The target, the bacterial chemotaxis protein CheW: MQGEHSNESSSTGGLLLGLLADYEERSLGHDVGEASRQQQISNWDGVVFRLGDHYLTCRIDQIEEIIAFPPFYPVPGTKEWLLGLANVRGNLAPVSDLGWYLFGTRTPVTARTRLILTKIQGRLAGLVVDEVFGQRHFHTDDLEADDGWDDTALKGLVSQNFPTSEHDWGVFKVEELQRRVDFMDGSREH

The starting design, a 66-residue minibinder: MRERFIKIAEEIEDFIEENVEDKLLKEIVKLLVKLVKESDSEKDIRIYIGYLILLYKQAKKELAKQ

This is the structural model for those sequences.
């Protein structure tokens, strides 16, 4: 058994507990350790998910974790879309029905329902989404401005997309969500 | 101040531990109390205290029905 090694540098490290062996990576199967102009392709790594009928993505470095829809304890007198509070492996997470907040209707809970855990103003927050398809690698050169969302409840939260053959993935701005006072004050009674 | 919030949080925790059987509620209250004690942000502390007060009021209401 090798000792664990902790790094304080990445967004994925805060929830990774347990035994980790410290290994040196000698080989990347690599071409060049330094980026050339051809190798300075700007990568945009996201999680792709569905919210209602909208196909969206957000940067993976904004995501702490994605879990199945968890048990939670309801808090009476809060906004209806704040379903309650969950204990996620010793961490408190509000469970907010993002679709309910945006569209006014409860998100159906199915086997596909997921909770996306993110940090909003330094606090862990759980956002219910209808489905998570996984991780996807985009190129920033493919990013397009898209005002087609301005006629939806996603106005101000999505203004760009990554067009692909299967969907135009709207880029969901988690940082804009945290600027919404009505979302951030979900503890107040209606 | 911070000390008053901690005292309130601990009093709510004691009430919940003494009077409530629901394991999940006890876990949530413990986590909230921990956050009140550990947070450096008065804004955040007030949020956690707000949740604690709402949970406390509901627990008292449920016990009164027994």

The site on CheW combined a loop, Pro71 to Pro76, with a strand patch around Leu85, Asn87 and Leu92, and the charged Arg123. The binder's second helix laid Leu24 and Leu25 on the loop, and Ile28, Leu31, Leu32 and Leu35 on the strands. Its third helix brought Tyr51, Leu54 and Leu55 to the target's Val75, and Asp44 to Arg123. Nothing here was measured: every structure was modelled, and every verdict on binding comes from a prediction of the interface.

The first design, p.Asp22Glu/p.Leu24His/p.Leu55His, came out far behind the start in the prediction. Leu24 had covered the target's Pro71, Phe72 and Tyr73, whereas the more polar histidine only grazed Tyr73. Glu22 settled against Tyr73 and His55 added Pro76, but putting two histidines on a greasy loop probably cost more than that returned.

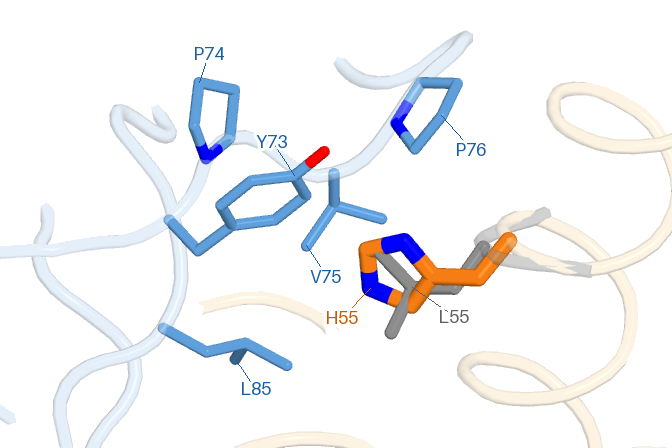
The p.Leu55His substitution beside CheW's Tyr73, Val75 and Pro76, with the old side chain gray, the new one orange and target residues blue. Dashes in these pictures mark polar contacts in a single prediction; the text counts only contacts that most of the models share.

With p.Glu27Tyr/p.Leu54Ser came a large predicted loss, and the binder could not be placed reliably. The pair removed a carboxylate that had hydrogen-bonded to the target's Asn87 and a leucine that had covered Val75. Either could have been responsible.

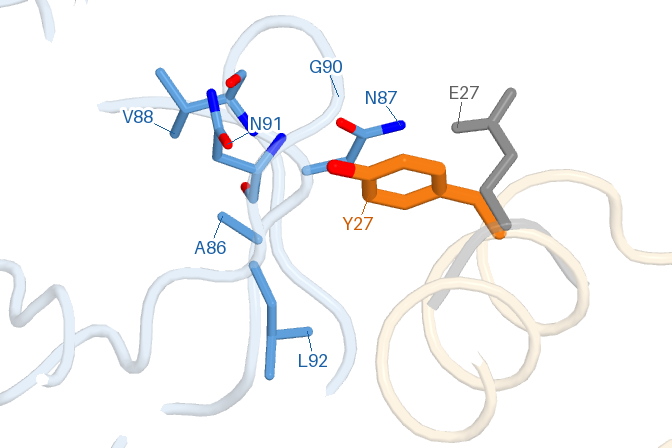
The p.Glu27Tyr substitution, overlaid on the earlier pose, near CheW's Asn87, Gly90 and Leu92.

Next, p.Leu31Ala/p.Leu54Tyr was predicted to be strongly deleterious, again without a dependable pose. Alanine was presumably too short to span the target's Asn87, Gly90 and Leu92 as Leu31 had, and tyrosine may have fitted poorly beside Val75.

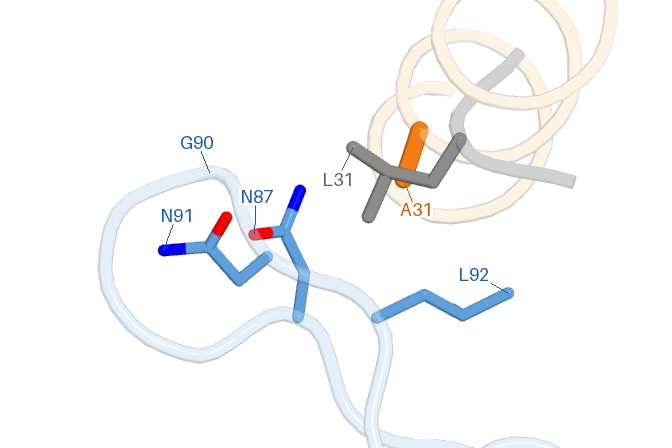
The p.Leu31Ala substitution by CheW's Asn87, Gly90 and Leu92.

On its own, p.Leu55Val was predicted to be neutral. The smaller hydrophobic side chain still reached the target's Tyr73 and Val75. The start remained the best design so far.

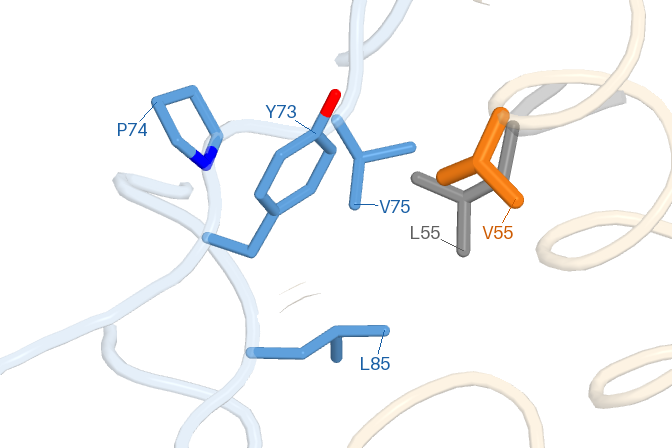
The p.Leu55Val substitution facing CheW's Tyr73 and Val75.

The pair p.Ile47Ala/p.Leu55Phe came out ahead in the prediction and was carried forward. Ile47 had only brushed the target's Arg123, and alanine made no lasting contact. Phenylalanine kept Tyr73 and Val75 and added Pro76 and Leu85, bridging loop and strand. A broad ring suits such a nonpolar surface, though this design could not separate the two substitutions.

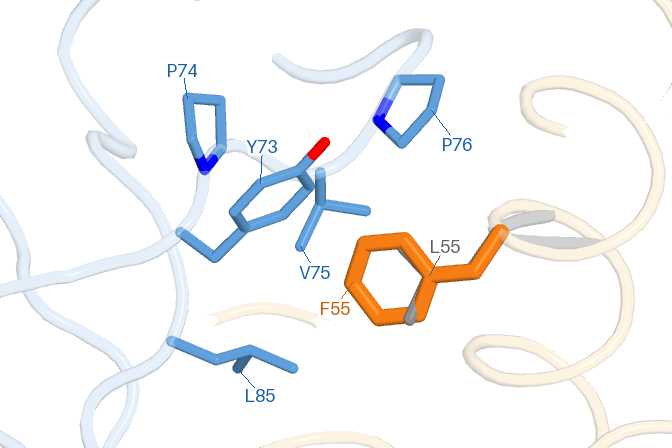
The p.Leu55Phe substitution among CheW's Tyr73, Val75, Pro76 and Leu85, with the old binder overlaid on the new pose.

Built on that design, p.Tyr51Arg/p.Leu54Tyr was expected to hurt badly and yielded no trustworthy pose. Tyr51 had rested on the target's Val75 and Leu85, unlikely partners for a charged arginine, and Leu54 on Pro76. Tyrosine at 54 had now appeared in two large predicted losses, but never alone.

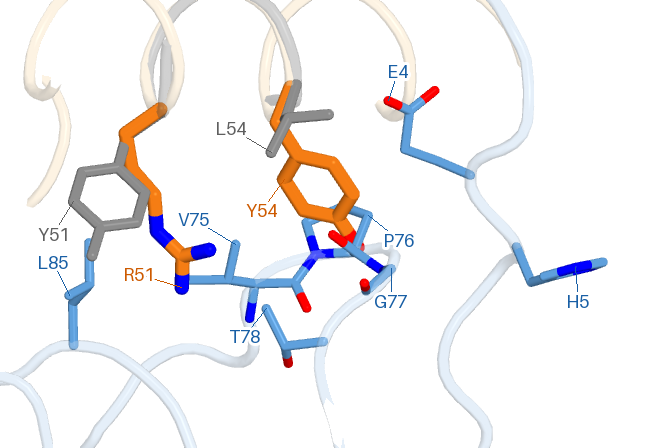
The p.Tyr51Arg/p.Leu54Tyr substitutions, overlaid on the earlier pose, near CheW's Val75, Pro76 and Leu85.

The conservative p.Leu24Ile left the prediction about level. Isoleucine, equally large and greasy, covered the same Pro71, Phe72 and Tyr73 on the target. Leucine stayed.

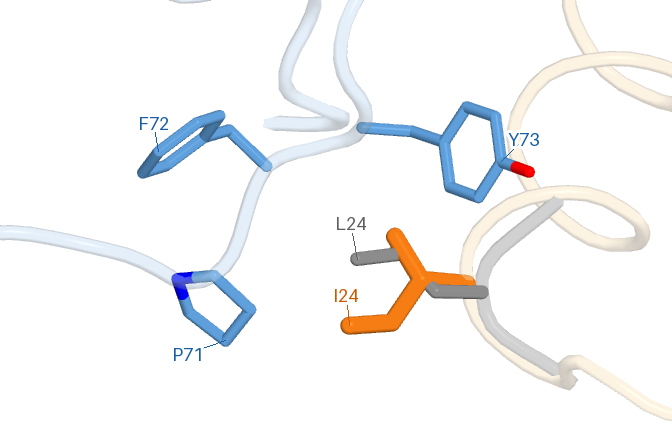
The p.Leu24Ile substitution against CheW's Pro71, Phe72 and Tyr73.

The design p.Leu24Phe/p.Leu31Thr/p.Leu54Asp fell far behind in the prediction. Phe24 preserved its three loop contacts, but Thr31 held only the target's Leu92, giving up Asn87 and Gly90, and Asp54 merely skimmed Val75 and Pro76. The binder's Glu27 also lost its hydrogen bond to Asn87. The two smaller, polar replacements looked the likelier causes.

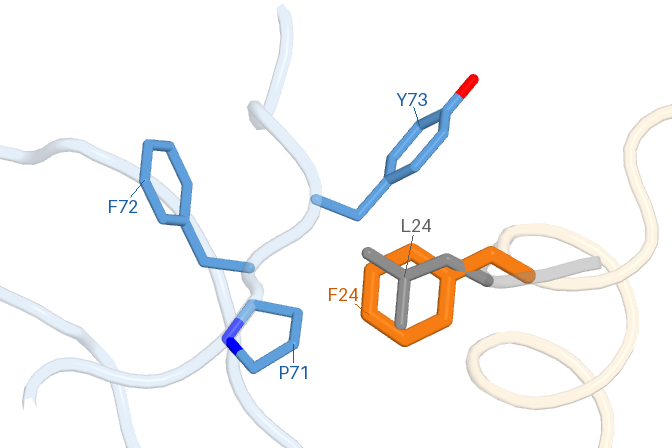
The p.Leu24Phe substitution beside CheW's Pro71, Phe72 and Tyr73.

A single substitution, p.Leu25Val, produced a large predicted loss and left the pose uncertain. Leu25 had leaned on just one target residue, Tyr73. Valine is also hydrophobic, so the trouble may have been its shorter reach, or a branched shape that sits less comfortably in a helix.

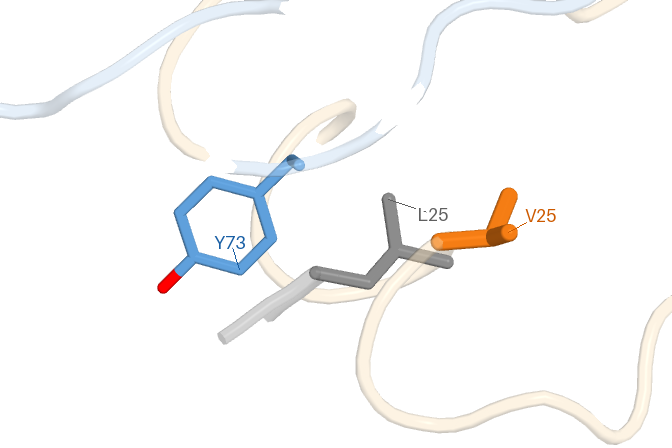
The p.Leu25Val substitution next to CheW's Tyr73.

Reverting with p.Phe55Leu made little predicted difference. Leucine kept the target's Tyr73 and Val75 and dropped Pro76 and Leu85, while the binder's Ile28 picked up Leu92 and Leu32 picked up Leu85. The earlier gain therefore could not be credited simply to the ring. Phe55 was nevertheless retained.

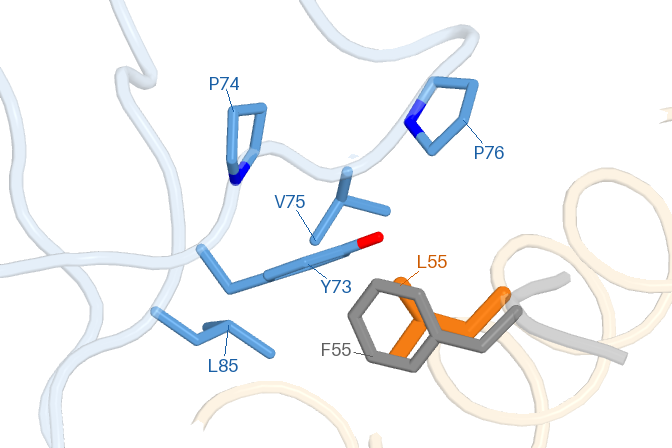
The p.Phe55Leu substitution by CheW's Tyr73, Val75, Pro76 and Leu85.

In a binder loop, p.Asp22Asn was predicted to be beneficial, making this the best design so far. Both side chains lay against the target's Tyr73, but the pose moved: the binder's Gln58 gained a hydrogen bond to Tyr73, while Glu27 lost its bond to Asn87. A neutral amide may be easier than a charge to tuck against an aromatic ring.

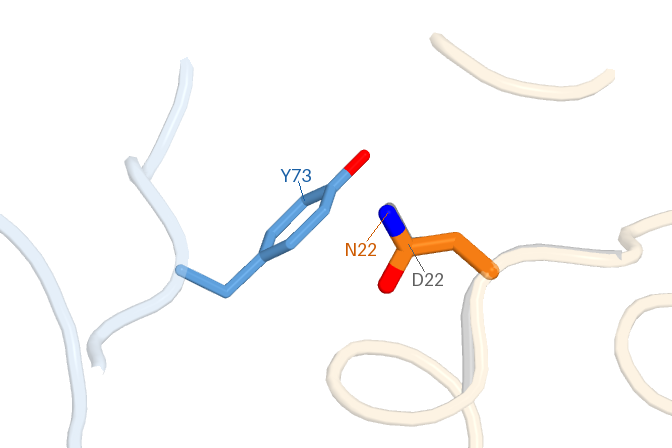
The p.Asp22Asn substitution at CheW's Tyr73, with the old binder overlaid on the new pose.

Then p.Phe5Tyr, in the first helix, came out behind in the prediction. Neither residue touched the target consistently, so direct contacts did not explain it. The binder shifted, trading the Gln58 bond to CheW's Tyr73 for the Glu27 bond to Asn87.

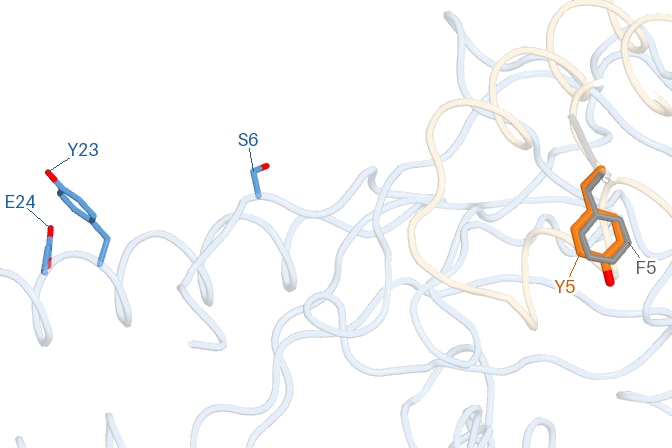
The p.Phe5Tyr substitution, shown with CheW's Ser6, Tyr23 and Glu24.

The combination p.Lys43Glu/p.Phe55Val/p.Gln58Asp was expected to hurt severely. In an altered pose, Glu43 lost lysine's faint contact with the target's Gln121, and Val55 held none of phenylalanine's four partners. Asp58 left Tyr73 and Pro76 for a salt bridge with Arg123, which apparently could not make up for the lost packing on the loop.

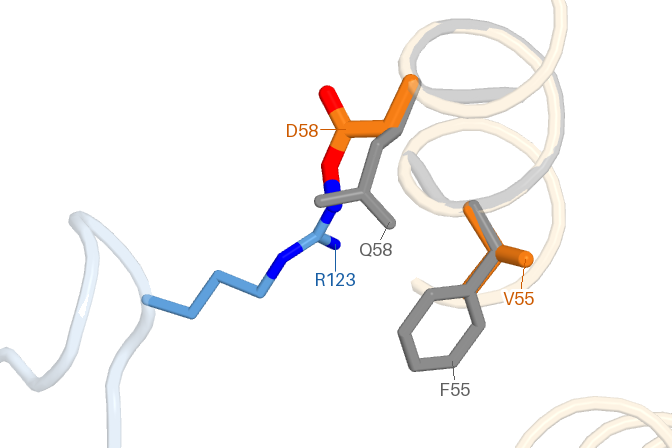
The p.Phe55Val and p.Gln58Asp substitutions with CheW's Arg123, the old binder overlaid on the new pose.

For p.Ile8Gly/p.Tyr48Trp the predicted outcome was roughly a tie, and neither was kept. Position 8 lay off the interface. Tyr48 had sat against the target's Leu92, while tryptophan only brushed Leu92 and Arg123 in a shifted pose, so the larger ring bought no extra packing.

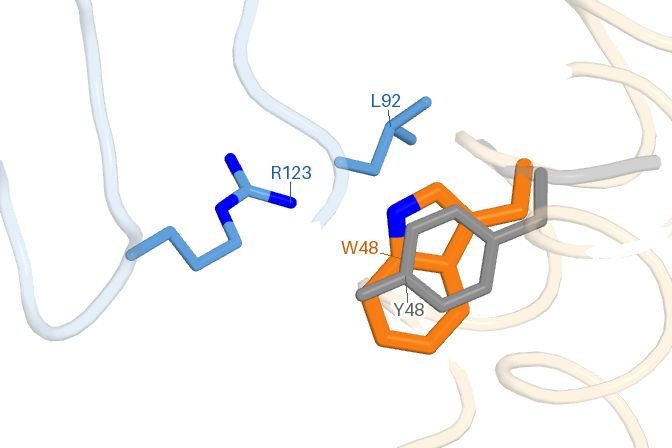
The p.Tyr48Trp substitution near CheW's Leu92 and Arg123.

Tried alone, p.Phe55Val was predicted to be strongly deleterious. Valine kept the target's Tyr73 and Val75 but not Pro76 or Leu85, and as the binder moved, its Gln58 lost the bond to Tyr73. Valine had been neutral in the starting design, so the pose adopted with Asn22 may have depended more on a large side chain here.

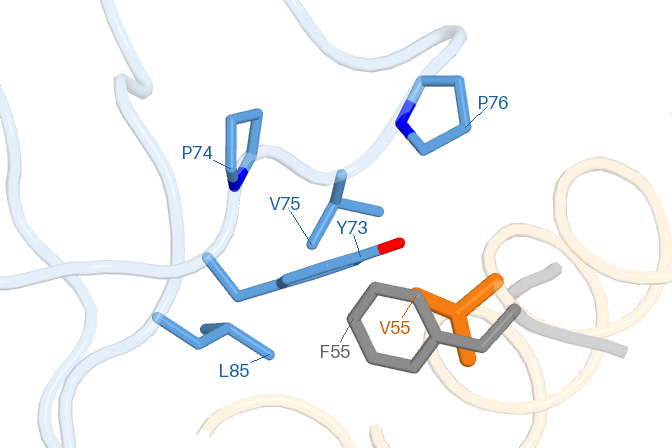
The p.Phe55Val substitution opposite CheW's Tyr73, Val75, Pro76 and Leu85.

A predicted gain followed from p.Glu13Gln/p.Leu35Glu/p.Ala47Leu, and all three were carried forward. Position 13 stayed clear of the target. Glu35 lay against CheW's Leu92 as leucine had, presumably through the nonpolar stem of its side chain, and Leu47 just reached Ser187. The pose adjusted, restoring the Glu27 bond to Asn87 and bringing the binder's Leu32 onto Leu85. No single substitution could claim the credit.

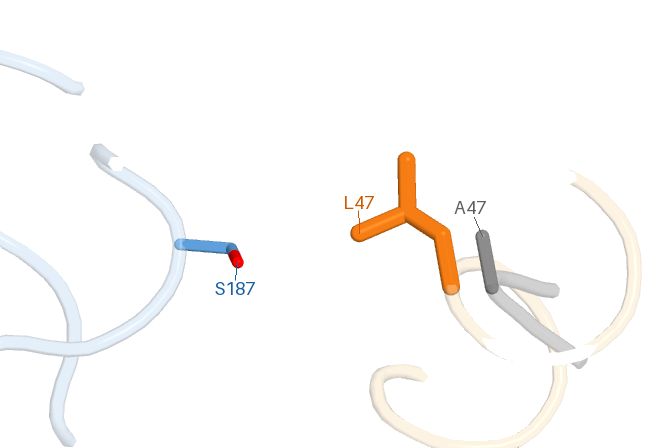
The p.Ala47Leu substitution close to CheW's Ser187.

The design p.Leu25Trp/p.Asp44Trp/p.Phe55Ile came out far behind in the prediction. Trp25 still met the target's Tyr73, but its binder neighbours Asn22 and Leu24 lost Tyr73 and Pro71 respectively, perhaps through crowding. Trp44 lay on Arg123 and Met184 but could not form aspartate's salt bridge, and Ile55 gave up Pro76 and Leu85.

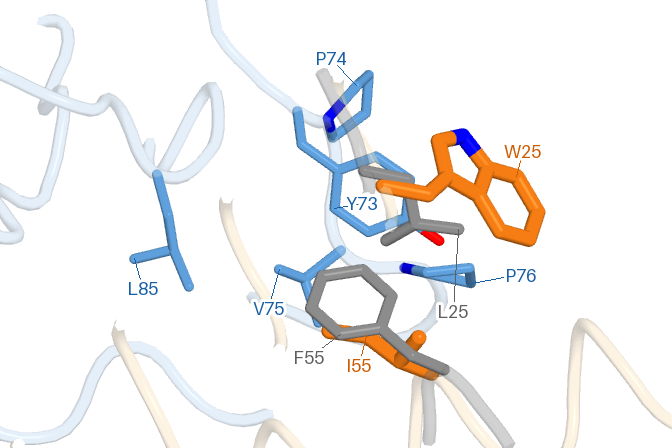
The p.Phe55Ile and p.Leu25Trp substitutions along CheW's Tyr73, Val75, Pro76 and Leu85.

The best design overall carried p.Glu13Gln/p.Asp22Asn/p.Leu35Glu/p.Ile47Leu/p.Leu55Phe. It came out far ahead of the start in the prediction, with a confidently modelled interface.

Its sequence: MRERFIKIAEEIQDFIEENVENKLLKEIVKLLVKEVKESDSEKDIRLYIGYLILFYKQAKKELAKQ

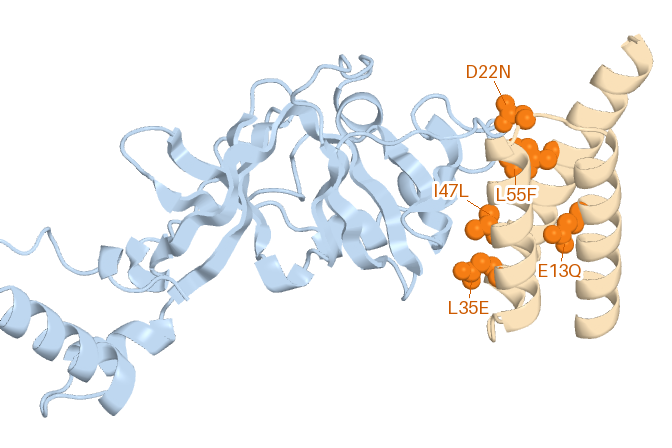
The final complex, with CheW pale blue, the binder pale orange and side chains that differ from the start as orange spheres.

Against CheW's loop, the predictions favored leucine or isoleucine at binder position 24, leucine at 25 and neutral asparagine over aspartate at 22. At 55 they favored a sizeable hydrophobic residue: phenylalanine reached both loop and strand, and leucine did about as well when compared. Tyr51 and Leu54 completed the cover over the target's Val75 and Pro76. On the strands, the binder's Ile28, Leu31 and Leu32 supplied nonpolar packing, while glutamate was accommodated at 35. The best design also kept two polar links, Glu27 to the target's Asn87 and Asp44 to Arg123, though neither was tested alone.

The clearest things to avoid were valine at 25 and, once Asn22 was present, valine at 55. Small or polar replacements at 31, a charge at 51, and serine, aspartate or tyrosine at 54 also accompanied large predicted losses, although always alongside other substitutions. Overall, the predictions favored continuous hydrophobic cover from the target's Tyr73 across to Leu92, with charged groups kept to the edges.